Nanobody swaps against ArsR

A glutamate near the end of a helix marks the patch considered here on ArsR, a DNA-binding transcriptional repressor from Spiribacter. All structures and binding effects below are computed, and none is an experimental finding.

Target sequence: MGAEASALAVTLRGAEFHRIISDEGRLKMLTSLHEAGELDAEELAAALALEITETRRSLGELTASGLLAERRERFRIHYRLADGLPAWVTIALGAARH

Starting nanobody: QVQLQESGGGLEQAGDSLRLSCAASGLTLSKHGMGWFRQAPGKEREFVAYIFSIGGGTYYTNSVKGRFTISRDNAKNTVYLQMNSLKPEDTAVYYCARKTRRRSFRDPEYYDYWGQGTQVTVSS

In silico complex, binder last:
């Protein structure tokens, strides 16, 4: 009867993370949020010269993967790196800024 | 010993261009986002432009978009603000500042080092 399904809260594997960051746009979004702390989609799209629709789609994917957390404020969604990410994720993002 | 030093301010005519520089000594800028702010007499300090440490991403307040360009030269540990098509409402003391790794880059509260400022005056 040991430790059962409580590990189901684990959402991110190394292989999944590497697949996600293989896309340059998603990587830039993650490193920008790592630096700025919290941004909405319009700020991020403007800073990275990306289409707003594409940016929103990518942010949704990153949120669904467990890398981002959302904070809703009226008609805006603010994004930040999720709390509780493994240290190796944040170290990798810091290194990727090179 | 640790400081940011703005330079390049002066008196200009409307329509002119001016380039501000922000050089750091005793601290490194290359791993930090950098911002320019300005403060006109009797007004609060307002955000002007931001440049990310990685990827060259930039962001501008609406009133300067298309006229001002923020850039950086990490080898010289320096950030610049190119100001084209100057207007009298651009008159202010301009400050550069180094971003912390916290909330919005628009809020001066989240910057840890500030320059002393350089005056830009634009006459009509």
């Amino acid at each position: 009867m040991g430790a059962e399904a409580s590990a189901l809260a684990v959402t991110l594997r190394g292989a999944e993370f590497h697949r996600i960051i293989s896309d340059e746009g998603r990587l830039k979004m993650l490193t920008s949020l790592h630096e700025a702390g919290e941004l909405d989609a319009e700020e991020l799209a403007a800073a990275l010269a990306l289409e707003i629709t594409e940016t929103r789609r990518s942010l949704g994917e990153l949120t669904a993967s467990g890398l981002l957390a959302e904070r809703r404020e009226r008609f805006r969604i603010h994004y930040r790196l999720a709390d509780g990410l493994p240290a190796w994720v944040t170290i990798a993002l810091g290194a990727a800024r090179h | 010993q640790v400081q940011l030093q703005e330079s390049g301010g002066g008196l200009e005519q409307a329509g002119d261009s001016l380039r501000l520089s922000c050089a750091a000594s005793g601290l490194t800028l290359s791993k930090h986002g950098m911002g320019w702010f300005r403060q006109a007499p009797g007004k609060e300090r307002e955000f002007v432009a931001y440049i990310f440490s990685i990827g060259g991403g930039t962001y501008y307040t609406n009133s300067v978009k298309g006229r001002f360009t923020i850039s950086r030269d990490n080898a010289k540990n320096t950030v610049y603000l190119q100001m084209n098509s100057l207007k009298p409402e651009d008159t202010a003391v301009y400050y550069c500042a180094r971003k912390t790794r916290r909330r919005s880059f628009r809020d001066p509260e989240y910057y840890d080092y500030w320059g002393q400022g350089t005056q830009v005056t634009v006459s009509s």

Numbering runs sequentially along each chain, without an antibody scheme. Swaps are always in the nanobody, and each design is compared with the baseline, the best design so far. The first baseline is the starting nanobody, which has no reliably modelled pose.

Design 1. Problem: What's the binding verdict on R103G? Solution: Indifferent, with no real change predicted, so the baseline stays. The new CDR3 glycine only grazes target A36 and G37. Without a reliable starting pose, the arginine's role is unknown.

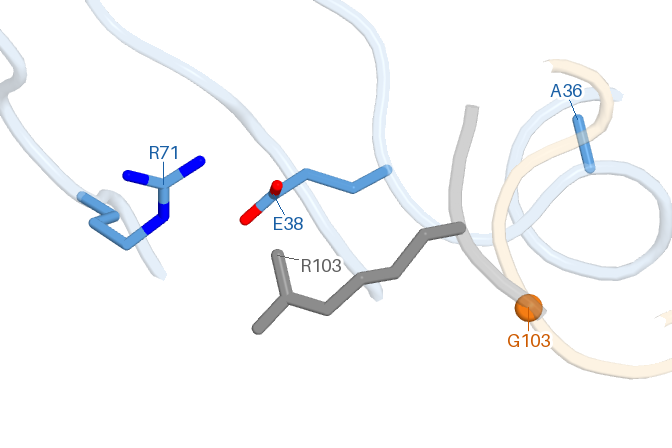
R103G near target A36, E38 and R71, with the old side chain gray, the new one orange and target residues blue. The close-ups each come from a single predicted structure, whose polar contacts are dashed; the text follows the consensus of the predictions, so the two can differ.

Design 2. Problem: Is there any binding benefit from I54T? Solution: Yes, a predicted benefit, and the swap is kept. The nanobody now has a defined pose, with T54 in CDR2 resting against target R97. A small polar side chain may suit this charged neighbor better than isoleucine does.

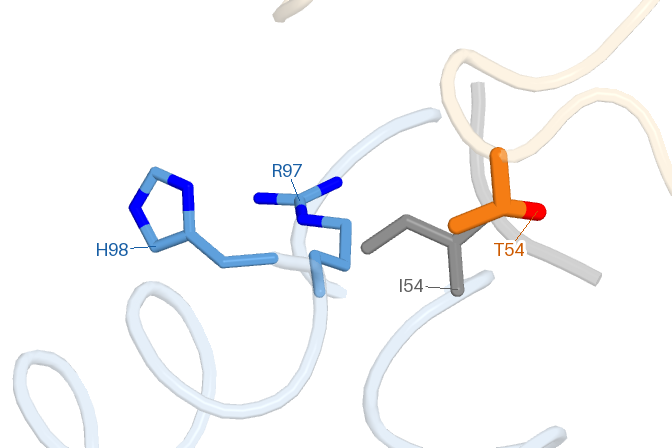
I54T with target R97 and H98.

Design 3. Problem: Compared with the baseline, do S53Y and F105G improve binding? Solution: No, predicted binding declines sharply, and both are dropped. In the baseline, S53 in CDR2 hydrogen-bonds to target E35 through backbone and side chain, while F105 in CDR3 packs against target L39 and E43. Afterward, no reliable pose remains. Tyrosine may crowd the glutamate and glycine removes a packing surface, but their effects cannot be separated.

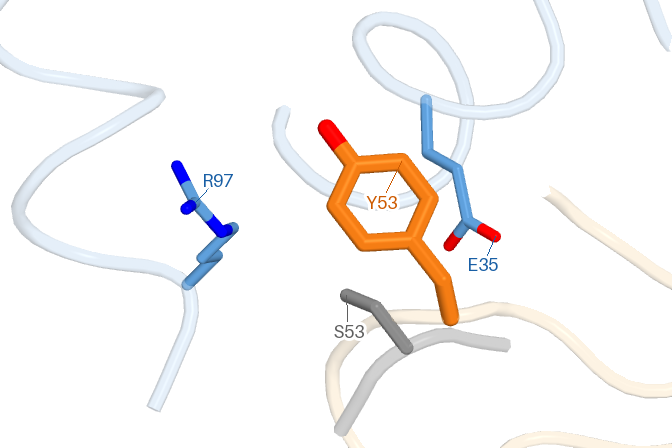
S53Y with target E35 and R97.

Design 4. Problem: Do T58E and R106S leave affinity intact? Solution: No, predicted affinity drops, and neither is kept. T58 in CDR2 only brushes target A46 and A47, whereas R106 in CDR3 forms a salt bridge with target E43, despite the like charge of target R76 nearby. The new pose is uncertain. Losing that bridge or adding negative charge near an acidic surface could each be responsible.

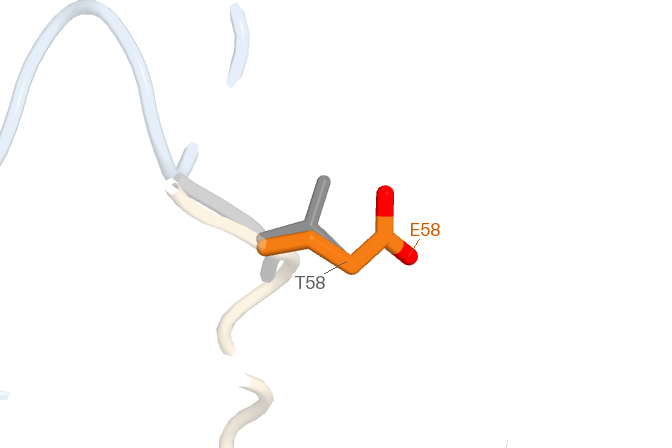
T58E, with no target residue close enough to be drawn.

Design 5. Problem: Say we engineer in T58V. Gain, loss, or no real change? Solution: No real change is predicted, so the baseline stands. Threonine's light touch on the target alanines becomes a backbone-to-backbone hydrogen bond with target A47, and nanobody T54 gains a bond to the backbone of target R97. These bring no clear advantage, and the hydroxyl at 58 seems dispensable.

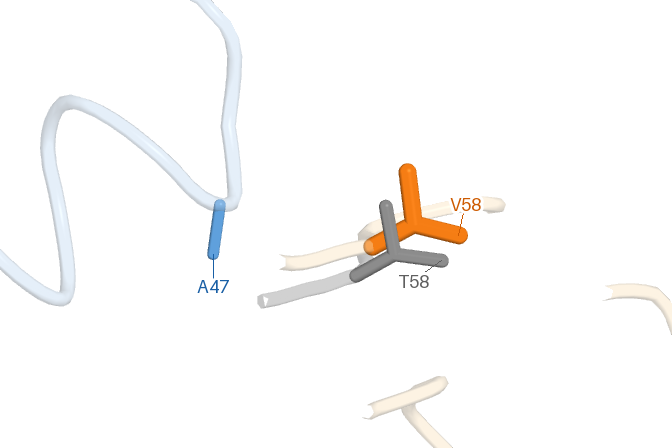
T58V with target A47.

Design 6. Problem: What's the verdict on K31Q with Y59I? Solution: Favorable, with stronger predicted binding, and both enter the baseline. Position 31 in CDR1 leans on target H98 before and after. In CDR2, I59 keeps tyrosine's contact with target E43 but gives up A46. Nanobody Y50 and K99 now pack against target A36, and K99 moves its hydrogen bond from that residue's backbone to E35's. Nanobody G33 loses its bond to target E35, and T54 its packing against target R97. The interface appears to resettle, and neither swap can be credited alone.

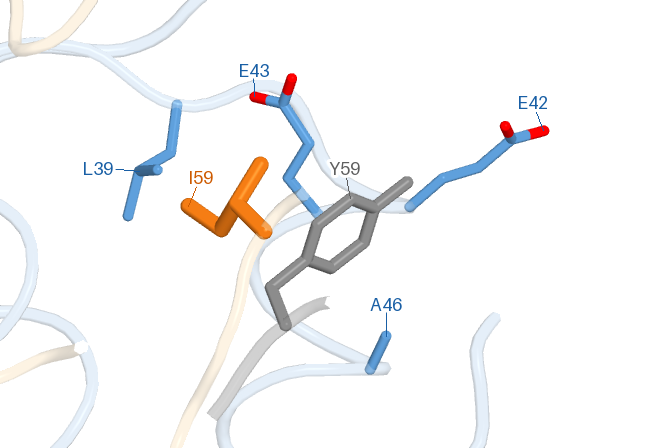
Y59I with target L39, E42, E43 and A46.

Design 7. Problem: Any binding benefit from Y50L? Solution: None. It is a large predicted liability and is discarded. Y50 in CDR2 hydrogen-bonds to target E35 and covers target A36, while leucine leaves no dependable pose. Having neither ring nor hydroxyl, it probably cannot reach or fill this spot.

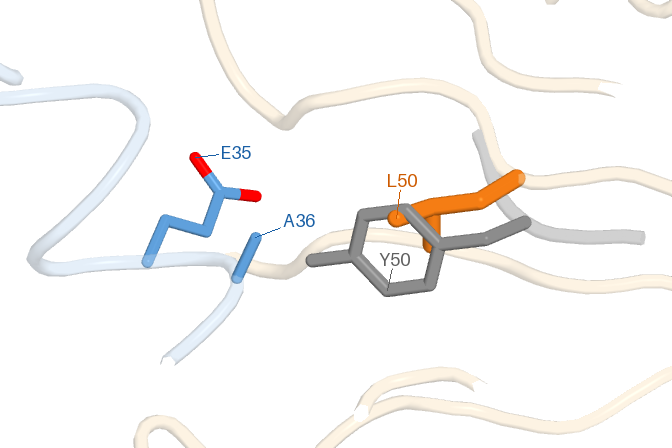
Y50L with target E35 and A36.

Design 8. Problem: Does R103G improve binding over the present baseline? Solution: Yes, predicted binding improves, and the swap is kept. Both residues merely skim target A36 and G37. Nanobody R101 and R102 lose contacts with target H34, and K99 stops packing against target A36, so the contacts do not explain the gain. Glycine may let CDR3 bend more comfortably. The contrast with design 1 suggests that a swap's value depends on its background.

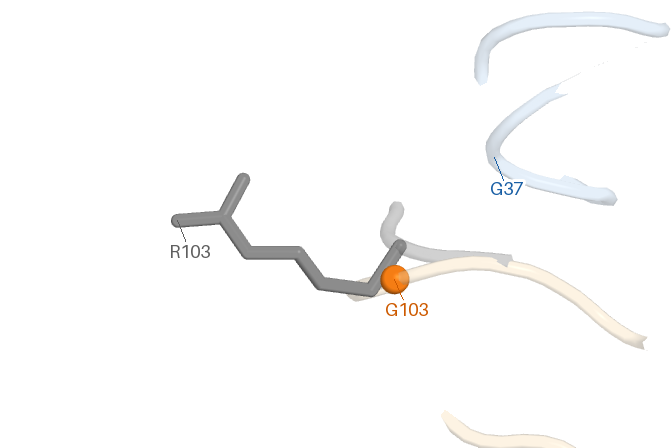
R103G with target G37.

Design 9. Problem: Does G57Y leave affinity intact? Solution: No, predicted affinity drops steeply, and the baseline stays. Glycine in CDR2 hardly meets target A47, while tyrosine presses against target A47, L48 and H98. Nanobody G33 regains its bond to target E35, but nanobody F52 loses target L39 and A47. The rigid ring may gain its contacts by displacing more useful ones.

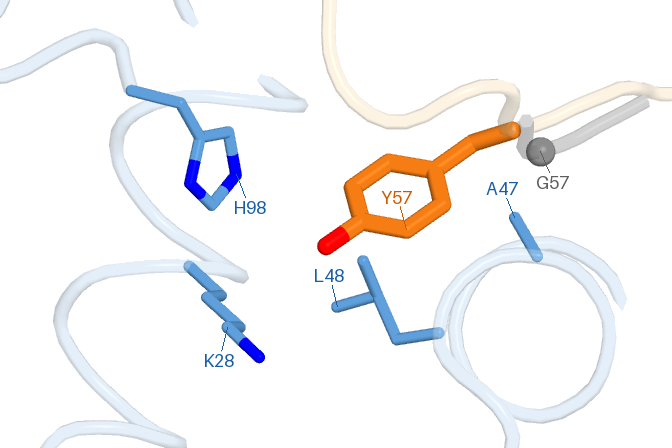
G57Y with target K28, A47, L48 and H98.

Design 10. Problem: Say we introduce G103F. Gain, loss, or no real change? Solution: A predicted loss, so glycine stays. Like glycine, the ring only grazes target A36 and G37, although nanobody R102 gains a backbone bond with target H34 and packing against target L81. The contacts offer no clear cause, but arginine and phenylalanine both trail glycine here, which hints at a need for flexibility.

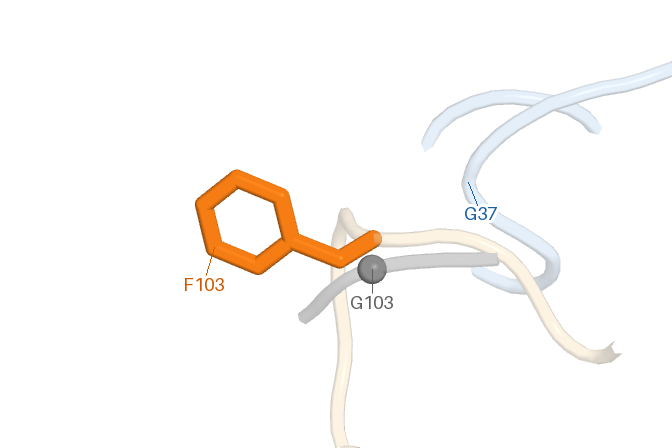
G103F with target G37.

Design 11. Problem: What's the verdict on F105I? Solution: Favorable, with stronger computed binding, and it joins the baseline. Phenylalanine packs against target A36 and L39 and shares a backbone bond with A36. Isoleucine sits against target L39 and E43 instead. Nanobody G33 and K99 recover bonds to target E35 and A36 respectively, and I59 reaches target A47. Nanobody Q31 and Y50 lose bonds to target R97 and E35 respectively, and F52 leaves target L39. A more compact hydrophobic side chain may seat the loops better.

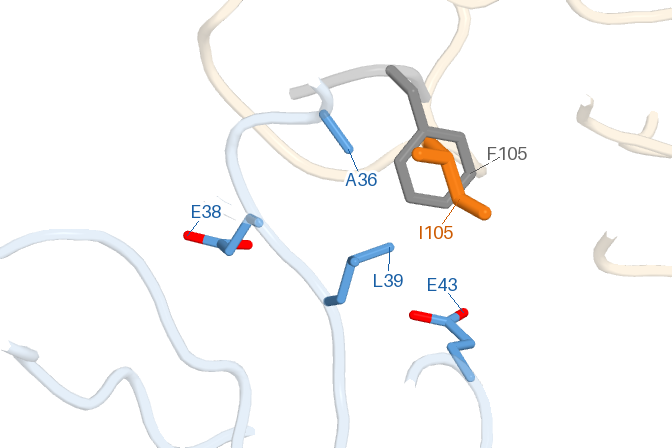
F105I with target A36, E38, L39 and E43.

Design 12. Problem: Any binding benefit from G57V? Solution: None. It is a predicted liability and is set aside. Valine turns glycine's faint touch on target A47 into packing, while nanobody F52 loses that same alanine. Branching close to the backbone may be awkward in this loop.

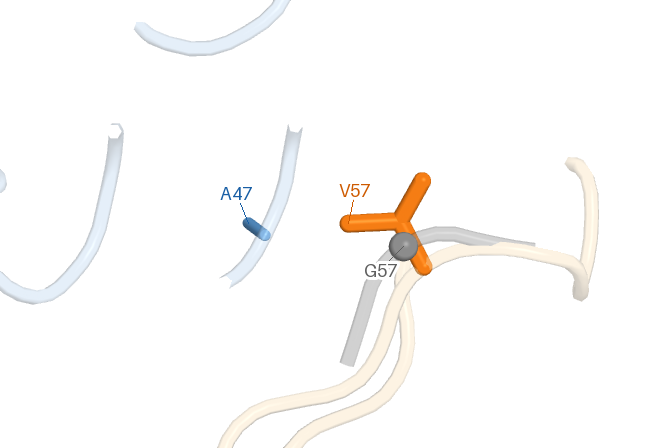
G57V with target A47.

Design 13. Problem: Compared with the baseline, do Y50L and K99P improve binding? Solution: No, predicted binding declines greatly, and both are dropped. Y50 packs against target A36, and K99 in CDR3 hydrogen-bonds to its backbone. Neither replacement holds a steady contact, and new packing by nanobody T54 on target R97 and R101 on target E35 does not compensate. Proline cannot donate a hydrogen bond, but Y50L alone is damaging in design 7, so proline's share is unclear.

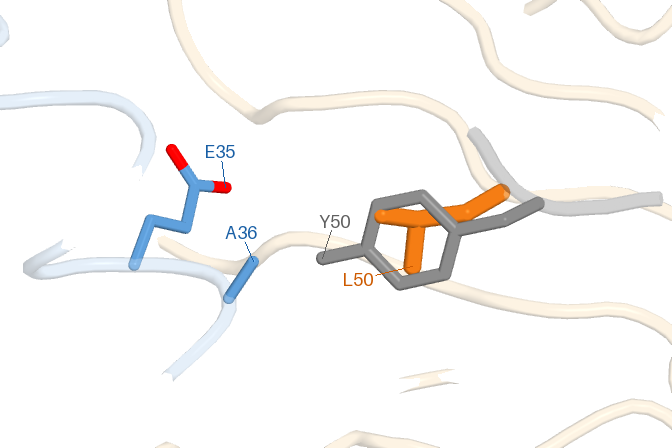
Y50L with target E35 and A36.

Design 14. Problem: Does G33E leave affinity intact? Solution: No, modelled affinity falls heavily, and glycine stays. In CDR1, the backbone bond to target E35 gives way to a negative charge beside that glutamate. A salt bridge with target R97 appears, but nanobody F52 and I59 lose target A47, and K99 shifts its bond from target A36 to E35. Repulsion and crowding probably outweigh the bridge.

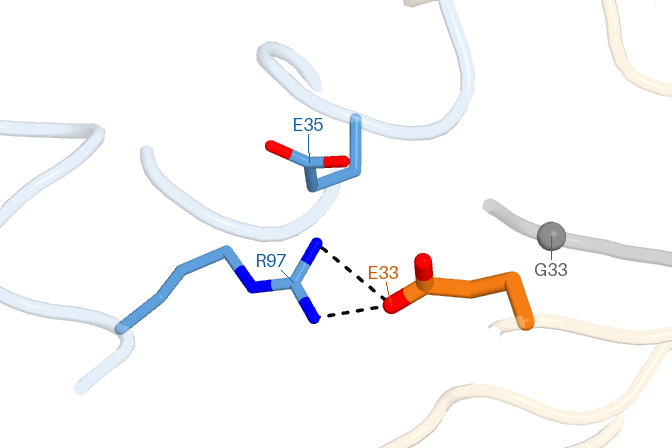
G33E with target E35 and R97.

Design 15. Problem: Say we make T54Y. Gain, loss, or no real change? Solution: No real change is expected, so threonine stays. Its backbone hydrogen bond to target R97 is exchanged for tyrosine packing against the same arginine. Aromatic rings often pair well with arginine, which may make this an even trade.

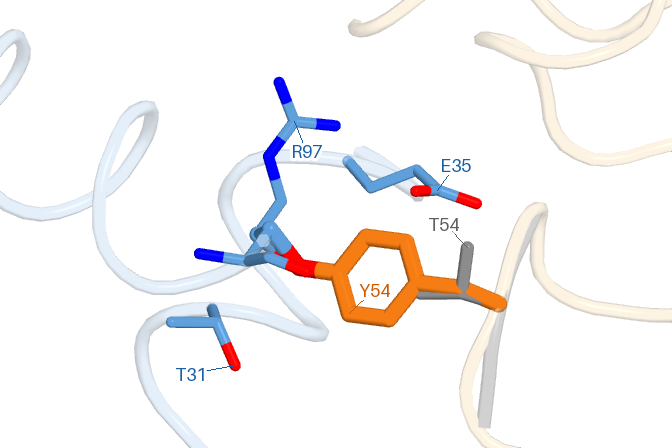
T54Y with target T31, E35 and R97.

Design 16. Problem: What's the verdict on G57L? Solution: Indifferent, with similar predicted binding and no new baseline. Where glycine skims target A47, leucine reaches target L48. Nanobody F52 again loses target A47, so that loss alone cannot explain designs 9 and 12. Leucine, more flexible than tyrosine and branched farther out than valine, may find enough hydrophobic contact to compensate.

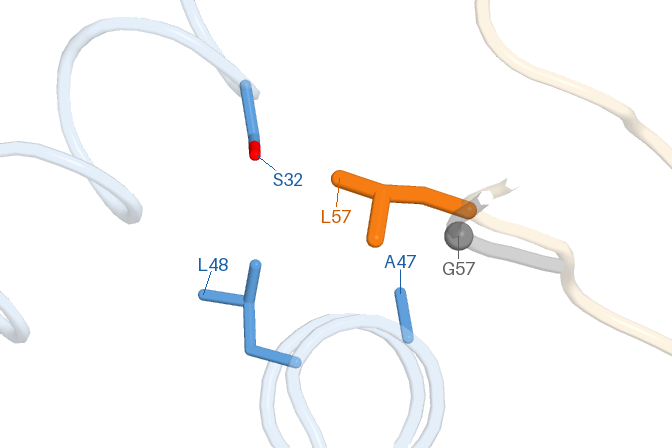
G57L with target S32, A47 and L48.

Design 17. Problem: Any binding benefit from G33S with I59M? Solution: None. The pair is a large predicted liability and is discarded. Serine keeps the backbone bond to target E35 and adds packing there. Methionine keeps isoleucine's contacts with target E43 and A47 and adds L39, while nanobody F52 loses target A47. Crowding at 33 would fit design 14, but neither swap is tested alone.

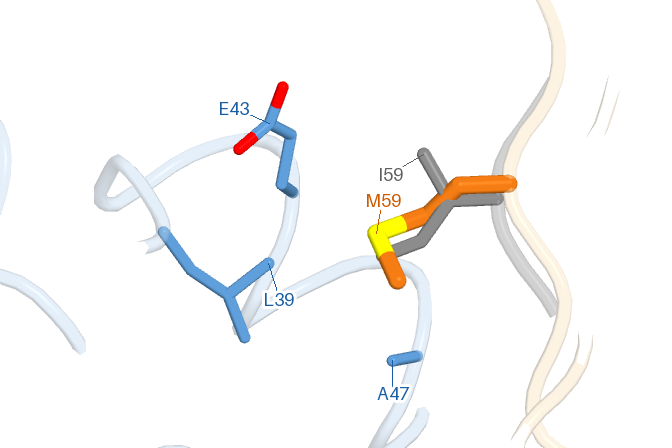
I59M with target L39, E43 and A47.

The best overall is design 11, which carries K31Q, I54T, Y59I, R103G and F105I. It is predicted to bind far better than the start, with a confidently modelled interface.

Final nanobody: QVQLQESGGGLEQAGDSLRLSCAASGLTLSQHGMGWFRQAPGKEREFVAYIFSTGGGTIYTNSVKGRFTISRDNAKNTVYLQMNSLKPEDTAVYYCARKTRRGSIRDPEYYDYWGQGTQVTVSS

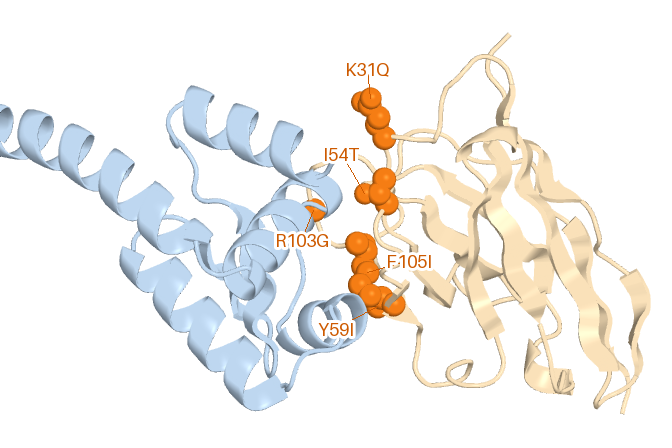
The final complex, with the target pale blue, the nanobody pale orange and side chains that differ from the start as orange spheres.

The predictions favor a nanobody that meets target E35 with hydrogen bonds from small residues, G33 and S53. Target R97 bonds with nanobody S53 and T54, and tyrosine also serves at 54. The aromatic Y50 and F52 cover target A36, with F52 extending to target S32, E35 and A47, while nanobody K99 bonds to the A36 backbone. Isoleucine suits 105, against target L39 and E43, and 59, against target E43 and A47, although its benefit at 59 is never isolated. Glycine at 103 shares a backbone bond with target E38, and arginine at 106 supplies a salt bridge to target E43.

The predictions disfavor negative charge at nanobody position 33, leucine at 50, tyrosine or valine at 57, and bulk at 103. Extra contacts appear to be worth little when they disturb the fit of their neighbors.